# A helical minibinder on a LysM domain-containing protein

The starting design is a 66-residue minibinder that lays its second and third helices, and the loop between them, against a largely helical surface of its target, a LysM domain-containing protein from Streptosporangiaceae.

Target: MSDEPIEPPVRPETITVGPEESLWEIAEKYFEDGSLWERIYAANRDVIGDPHRLRQGVRLQLPMEIYPAHLRSVARAFDLERNDLASYVKDAMDELNAIGNFWGGGQPGTTFFKGEGGGTGYEAVSGQIAKGVDANLDGHEEISKRLRLMADRVQVTDWDNVTTILSVRPDK

Starting design: MSAEERRRLARLPPPLRPLYRFFLKFRERMEKAGLNSAGVQRFFRLIETIFEEFEKKWQKLLKLVN

This is the structural model for those sequences.
Amino acid sequence: MSDEPIEPPVRPETITVGPEESLWEIAEKYFEDGSLWERIYAANRDVIGDPHRLRQGVRLQLPMEIYPAHLRSVARAFDLERNDLASYVKDAMDELNAIGNFWGGGQPGTTFFKGEGGGTGYEAVSGQIAKGVDANLDGHEEISKRLRLMADRVQVTDWDNVTTILSVRPDK
Amino acid sequence: MSAEERRRLARLPPPLRPLYRFFLKFRERMEKAGLNSAGVQRFFRLIETIFEEFEKKWQKLLKLVN
């Protein structure tokens, strides 16, 4: 079964190159995207002569940048948790509905359901909880959408930005 | 409010914290009024577990962004 959301790895600011470890493997391990190896190389050109042959024991800086793959991974985590929570809430509400009137009749039951007016009884309380929970689930979905849009913008913006800047911005 | 309830309150998504307080006050009022039948208790347990699930999932998500 399922991927519960994977806790992201703690990213140290520096790492030490292991035996026969490549930049691609380091990028895959820490950024979950081996193609980002070039960014690690760019940040460490002062200690890397041949990016395809790293010396064991060299200390490399891991650039602190937001990468599209990380943003998409976090967005996926919000989606998975939102879906699990939504299913849980639905099942709980279905269970309550199947019980029917669990508060009974007479004045004690009416007091439970209506309260003393002004939104103090079960009817108002359960409604407010349902609305607040639904709004929070919508918030999870919105966070996921925003993270995916940021990931898309970073990929497109980085490439288009470099090309455009080199073509039209003389004072950059 | 118990220590466990205070801990959960601090670990919930911020928009849900007033709702959890509101639920706890409602439960207290009903229990003081003697409204604690099996059905009412089942309702209280279901709501508590909903908040517990939101707490757990929120804490997992915070670790991903922190």

The binder's helix 2 runs along the target from T120 to N136. Helix 3 follows a longer path, from target F102 past Y88 to F78, mixing hydrophobic contacts with salt bridges. Nothing here is measured in a laboratory: every structure and every outcome comes from computation. Each candidate is built on and compared with the reference, the best design up to that point, and substitutions always refer to the binder.

## The faces of helices 2 and 3

The first candidate carries F26Y, in helix 2, where the phenylalanine rests against target F112, G121, Y122 and V125. According to the prediction, F26Y makes the binder worse at holding the target, and it is dropped. The tyrosine forms hydrogen bonds to the backbone of target F112 and Y122, but these may not repay the cost of stripping water from its hydroxyl.

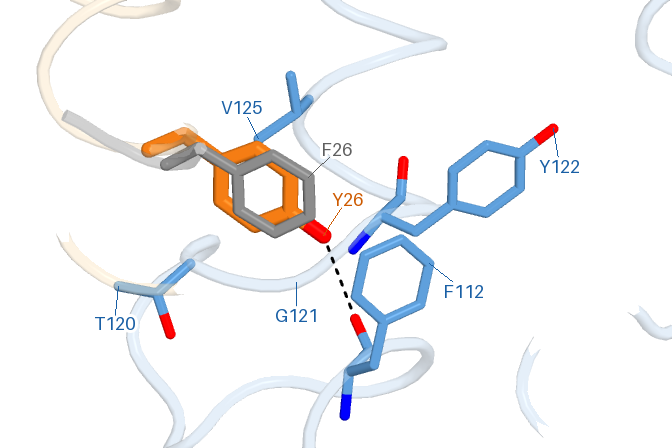
F26Y beside target F112, T120, G121, Y122 and V125, with the old side chain gray, the new one orange and target residues blue. Only one of the repeated predictions is pictured each time, with dashes for its possible hydrogen bonds; only those that persist from model to model count as bonds in the text.

V40I and K57L come together in helix 3. V40 touches target F102 and F112, while K57 lies against L85 and forms salt bridges with E81 and D84. It would seem that the pair leaves predicted affinity lower, so neither is kept. I40 additionally reaches target W103 and L57 reaches H140, but both salt bridges vanish and binder L61 loses its contacts with A77 and E81. The missing charge is a plausible cause, though neither substitution is tested alone.

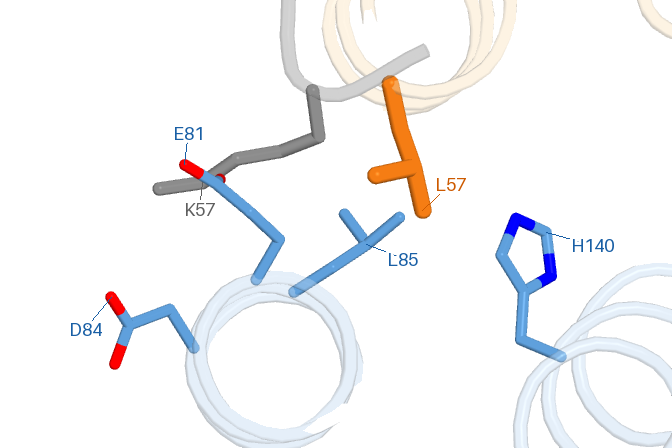
K57L near target E81, D84, L85 and H140.

I50L alters a mid-helix residue that meets target Y88 and A92. The short version for I50L: likely no change in predicted binding. Leucine trades target A92 for V89, apparently an even exchange, and I50 stays.

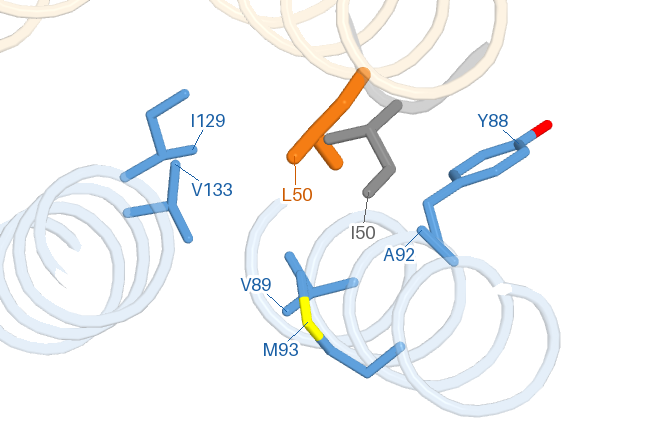
I50L among target Y88, V89, A92, I129 and V133.

## The connecting loop and helix 3

L35H replaces a loop leucine that touches target F112. According to the prediction, L35H makes the binder better at holding the target, and this candidate becomes the reference. Histidine keeps F112 and adds target P108, while binder F26 gains T120. A flat ring may fit against proline and phenylalanine better than a branched chain does.

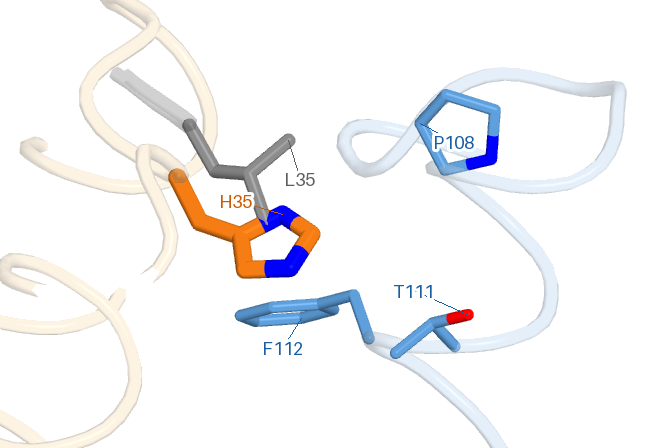
L35H beside target P108, T111 and F112.

K60N removes a helix 3 lysine that forms a salt bridge with target E81. It would seem that K60N leaves modelled affinity where it was, and the reference stands. Asparagine hardly reaches E81, so this bridge appears dispensable, perhaps because binder K57 pairs with the same glutamate.

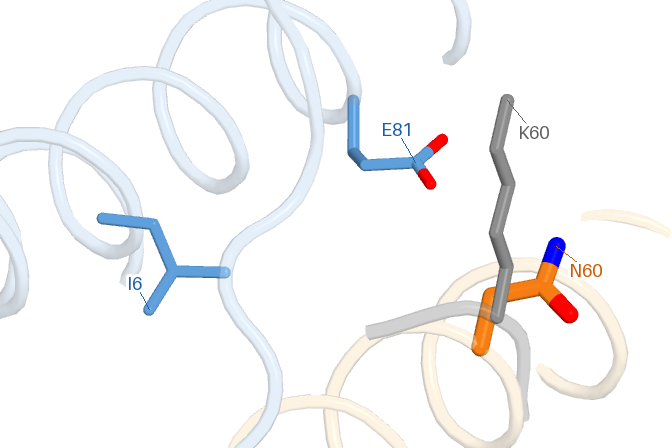
K60N near target I6 and E81.

L46I changes a helix 3 residue lying against target E95 and L96. The short version for L46I: likely better binding, by the prediction, and it joins L35H in the reference. Isoleucine retains both neighbours and adds target A92, although binder I50 loses Y88. Branching closer to the backbone probably fills this spot more snugly.

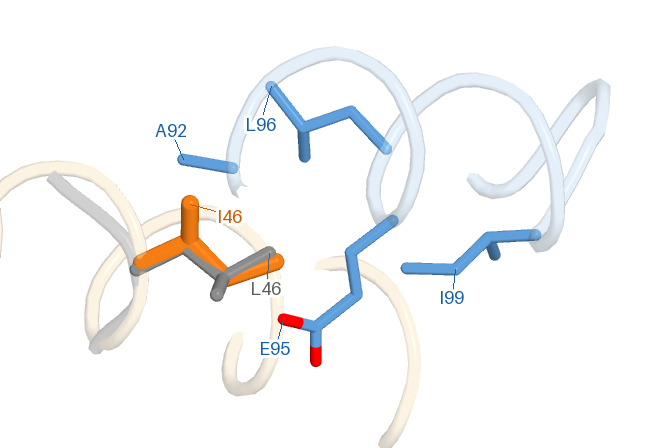
L46I against target A92, E95, L96 and I99.

V65I sits at the end of helix 3, where valine touches target W159, T163 and L166. According to the prediction, V65I makes the binder no better or worse at holding the target, and it is set aside. Isoleucine keeps only L166, which suggests that these terminal contacts count for little.

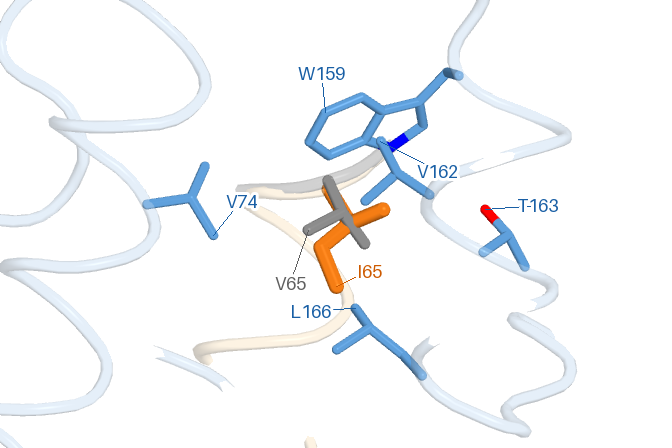
V65I near target W159, T163 and L166.

## Along helix 2

P15N replaces a proline near the start of helix 2 that only grazes target N136. It would seem that P15N leaves computed affinity where it was, so the reference is unchanged. Asparagine forms hydrogen bonds with target N136 and the backbone of G132. Other contacts shift both ways, with binder F51 gaining target I129 and L19 losing it, and the changes may simply cancel.

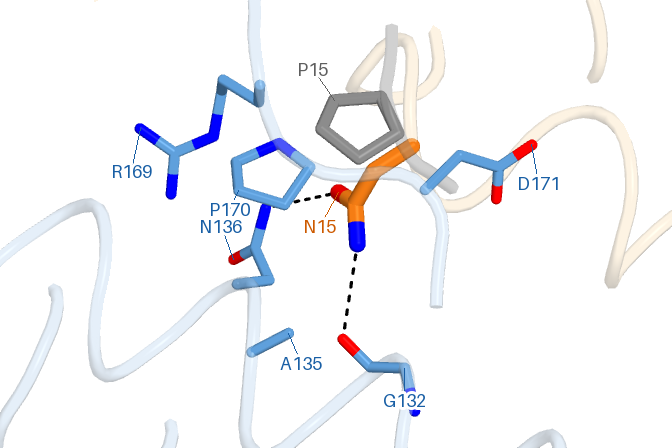
P15N beside target G132, A135 and N136.

F23W enlarges a ring that leans on target I129. The short version for F23W: likely no change in predicted binding, and F23 remains. Tryptophan also touches just I129, so its extra surface seems to go unused.

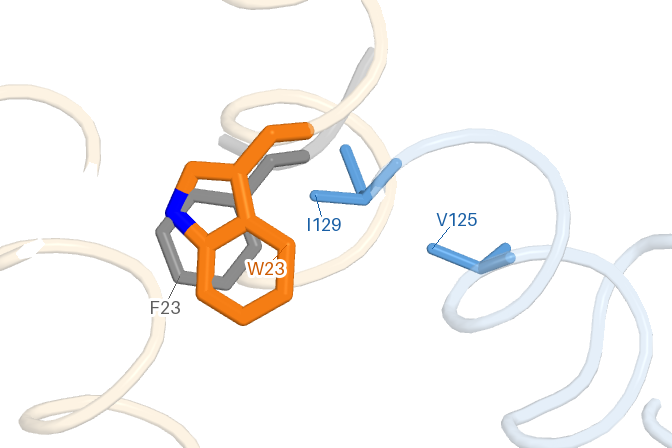
F23W near target V125 and I129.

## The far half of helix 3 and the loop

E53K reverses the charge of a side chain resting on target Y88. According to the prediction, E53K leaves the binder's hold on the target about the same, and it is not adopted. Lysine rests on Y88 too, suggesting that the contact depends on the carbon chain both residues share.

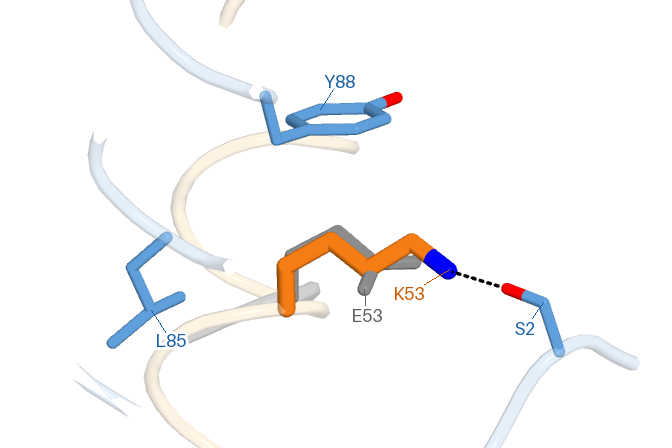
E53K beside target L85 and Y88.

The next candidate combines M30Q and K57E. M30, in helix 2, touches target F112, and K57 pairs with target E81 and D84. It would seem that together they leave predicted affinity lower, and both are discarded. Q30 still touches F112, but E57 loses the salt bridges and brings a negative charge close to E81. Binder R29 also loses its hydrogen bond to the backbone of target T120. Repulsion is a reasonable explanation, though M30Q may share the responsibility.

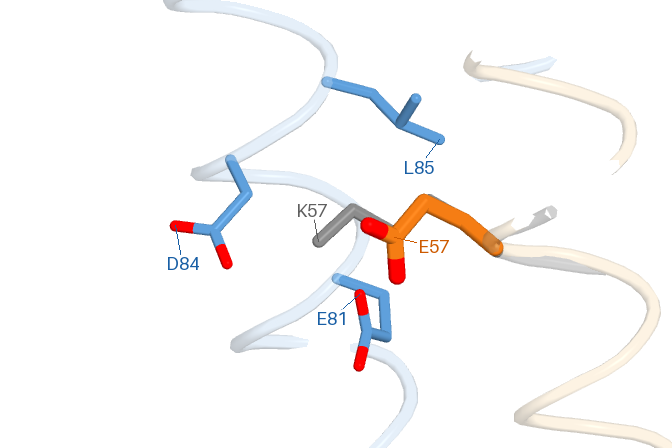
K57E facing target E81, D84 and L85.

L64I changes a residue near the end of helix 3 that touches target P8. The short version for L64I: likely no change in modelled binding, so L64 stays. Isoleucine contacts target A77 instead, one small hydrophobic contact apparently replacing another.

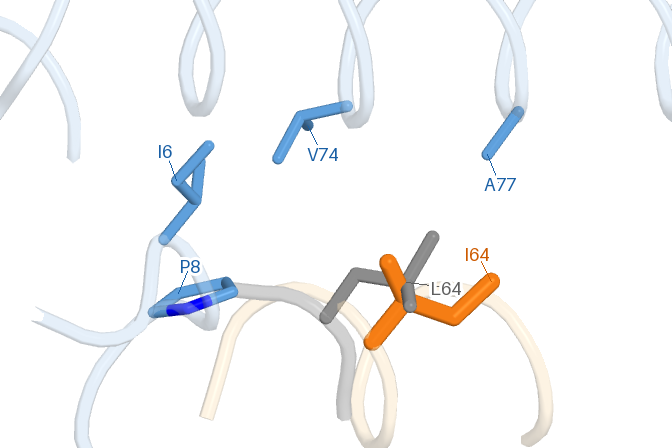
L64I near target I6, P8, V74 and A77.

H35F returns to the loop, where histidine meets target P108 and F112. According to the prediction, H35F makes the binder no better or worse at holding the target, and histidine is retained. Phenylalanine touches the same two residues. Since both rings outperform leucine, shape probably matters more here than polarity.

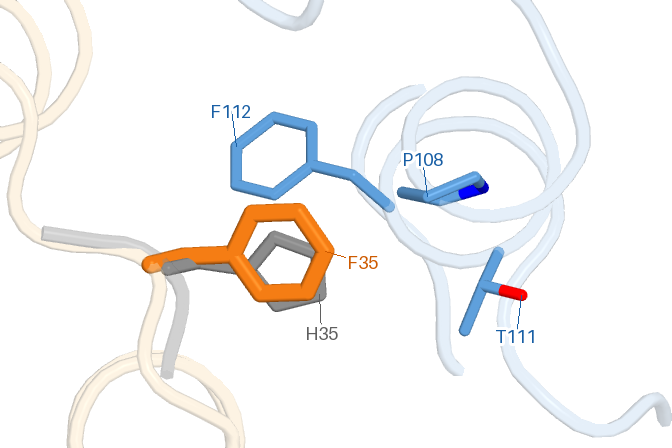
H35F beside target P108, T111 and F112.

L61F puts a ring in place of a helix 3 leucine nestled among target A77, F78 and E81. It would seem that L61F leaves predicted affinity far lower, and it is rejected. Phenylalanine keeps only F78, and binder W58 loses its own contact with that residue. The ring is probably too bulky to settle where leucine fits.

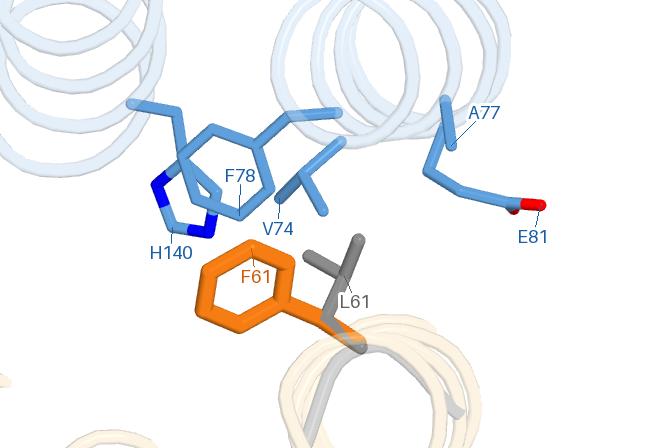
L61F among target V74, A77, F78, E81 and H140.

## Helix 2 and the middle of helix 3

P14A replaces a proline at the start of helix 2 that just brushes target S167. The short version for P14A: likely no change in computed binding, and P14 stays. Alanine makes no lasting contact, as might be expected on the fringe of the interface.

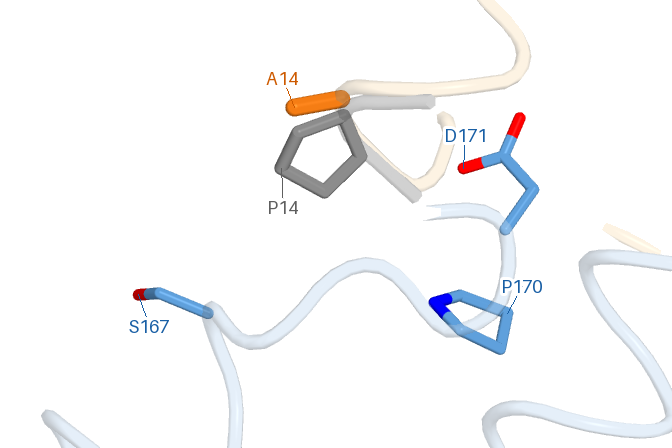
P14A near target S167, P170 and D171.

I46Q places an amide where isoleucine meets target A92, E95 and L96. According to the prediction, I46Q makes the binder far worse at holding the target, so I46 remains. Glutamine forms a hydrogen bond with E95 and still touches L96, but gives up A92, and binder V40 loses target F102. The site appears to need a close hydrophobic fit that one polar bond cannot replace.

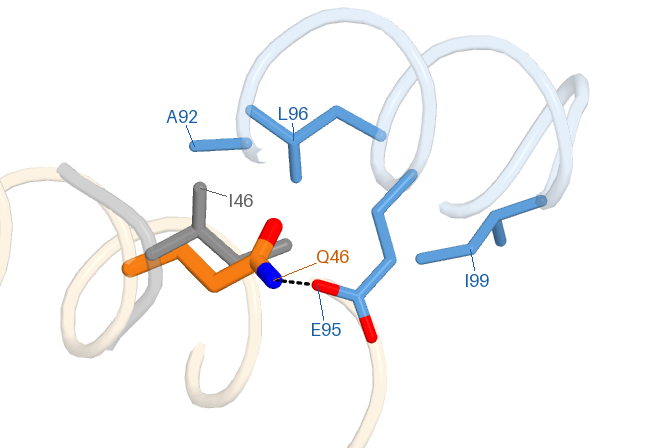
I46Q against target A92, E95, L96 and I99.

Another candidate pairs P15N with F22L in helix 2. P15 skims target N136, while F22 lies on target V125 and Q128. It would seem that the pair leaves predicted affinity higher, and both enter the reference. N15 again forms hydrogen bonds with target N136 and the backbone of G132, and L22 keeps the phenylalanine's partners. Because P15N alone is neutral, the gain points to F22L, by itself or in concert with N15. The smaller side chain may let the helix sit more comfortably, but the contacts do not establish this.

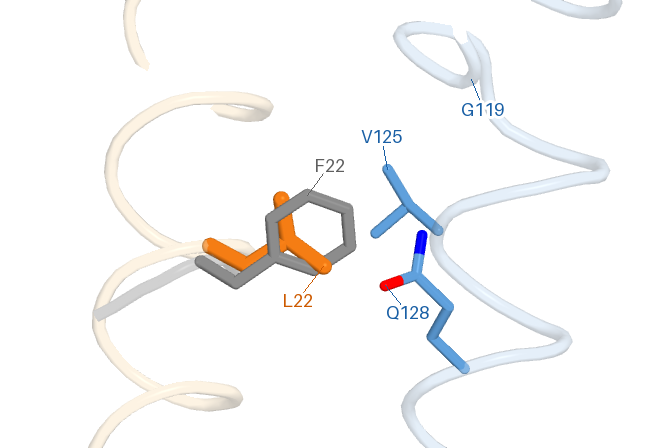
F22L beside target G119, V125 and Q128.

## The assembled interface

The best design overall carries P15N, F22L, L35H and L46I, and is predicted to bind far better than the starting design, with a confidently modelled interface.

Final design: MSAEERRRLARLPPNLRPLYRLFLKFRERMEKAGHNSAGVQRFFRIIETIFEEFEKKWQKLLKLVN

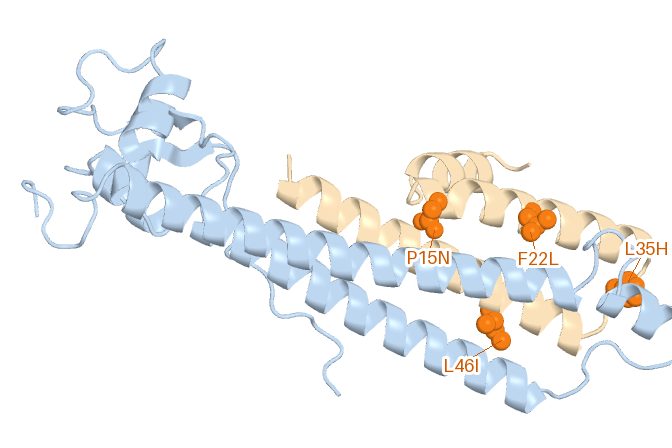
The whole final complex, with the target pale blue, the binder pale orange and the side chains that differ from the start as orange spheres.

## What the target wants

The predictions favor hydrophobic side chains matched closely to their sites: phenylalanine at binder position 26, isoleucine at 46 and leucine at 61. They also favor a ring at 35, against target P108 and F112, and leucine at 22, at least alongside N15. Lysine at 57, facing target E81 and D84, seems worth keeping, although the evidence comes only from paired substitutions. Binder F43 and F54 make broad hydrophobic contacts but are never varied, so their importance is inferred from the structure alone.

Binder positions 14, 23, 50, 53, 60, 64 and 65 tolerate the alternatives tried. The changes to avoid, on these predictions, are a hydroxyl at 26, a polar amide at 46, a bulky ring at 61 and probably the loss of positive charge at 57. In these models, a close fit generally serves this target better than an added hydrogen bond.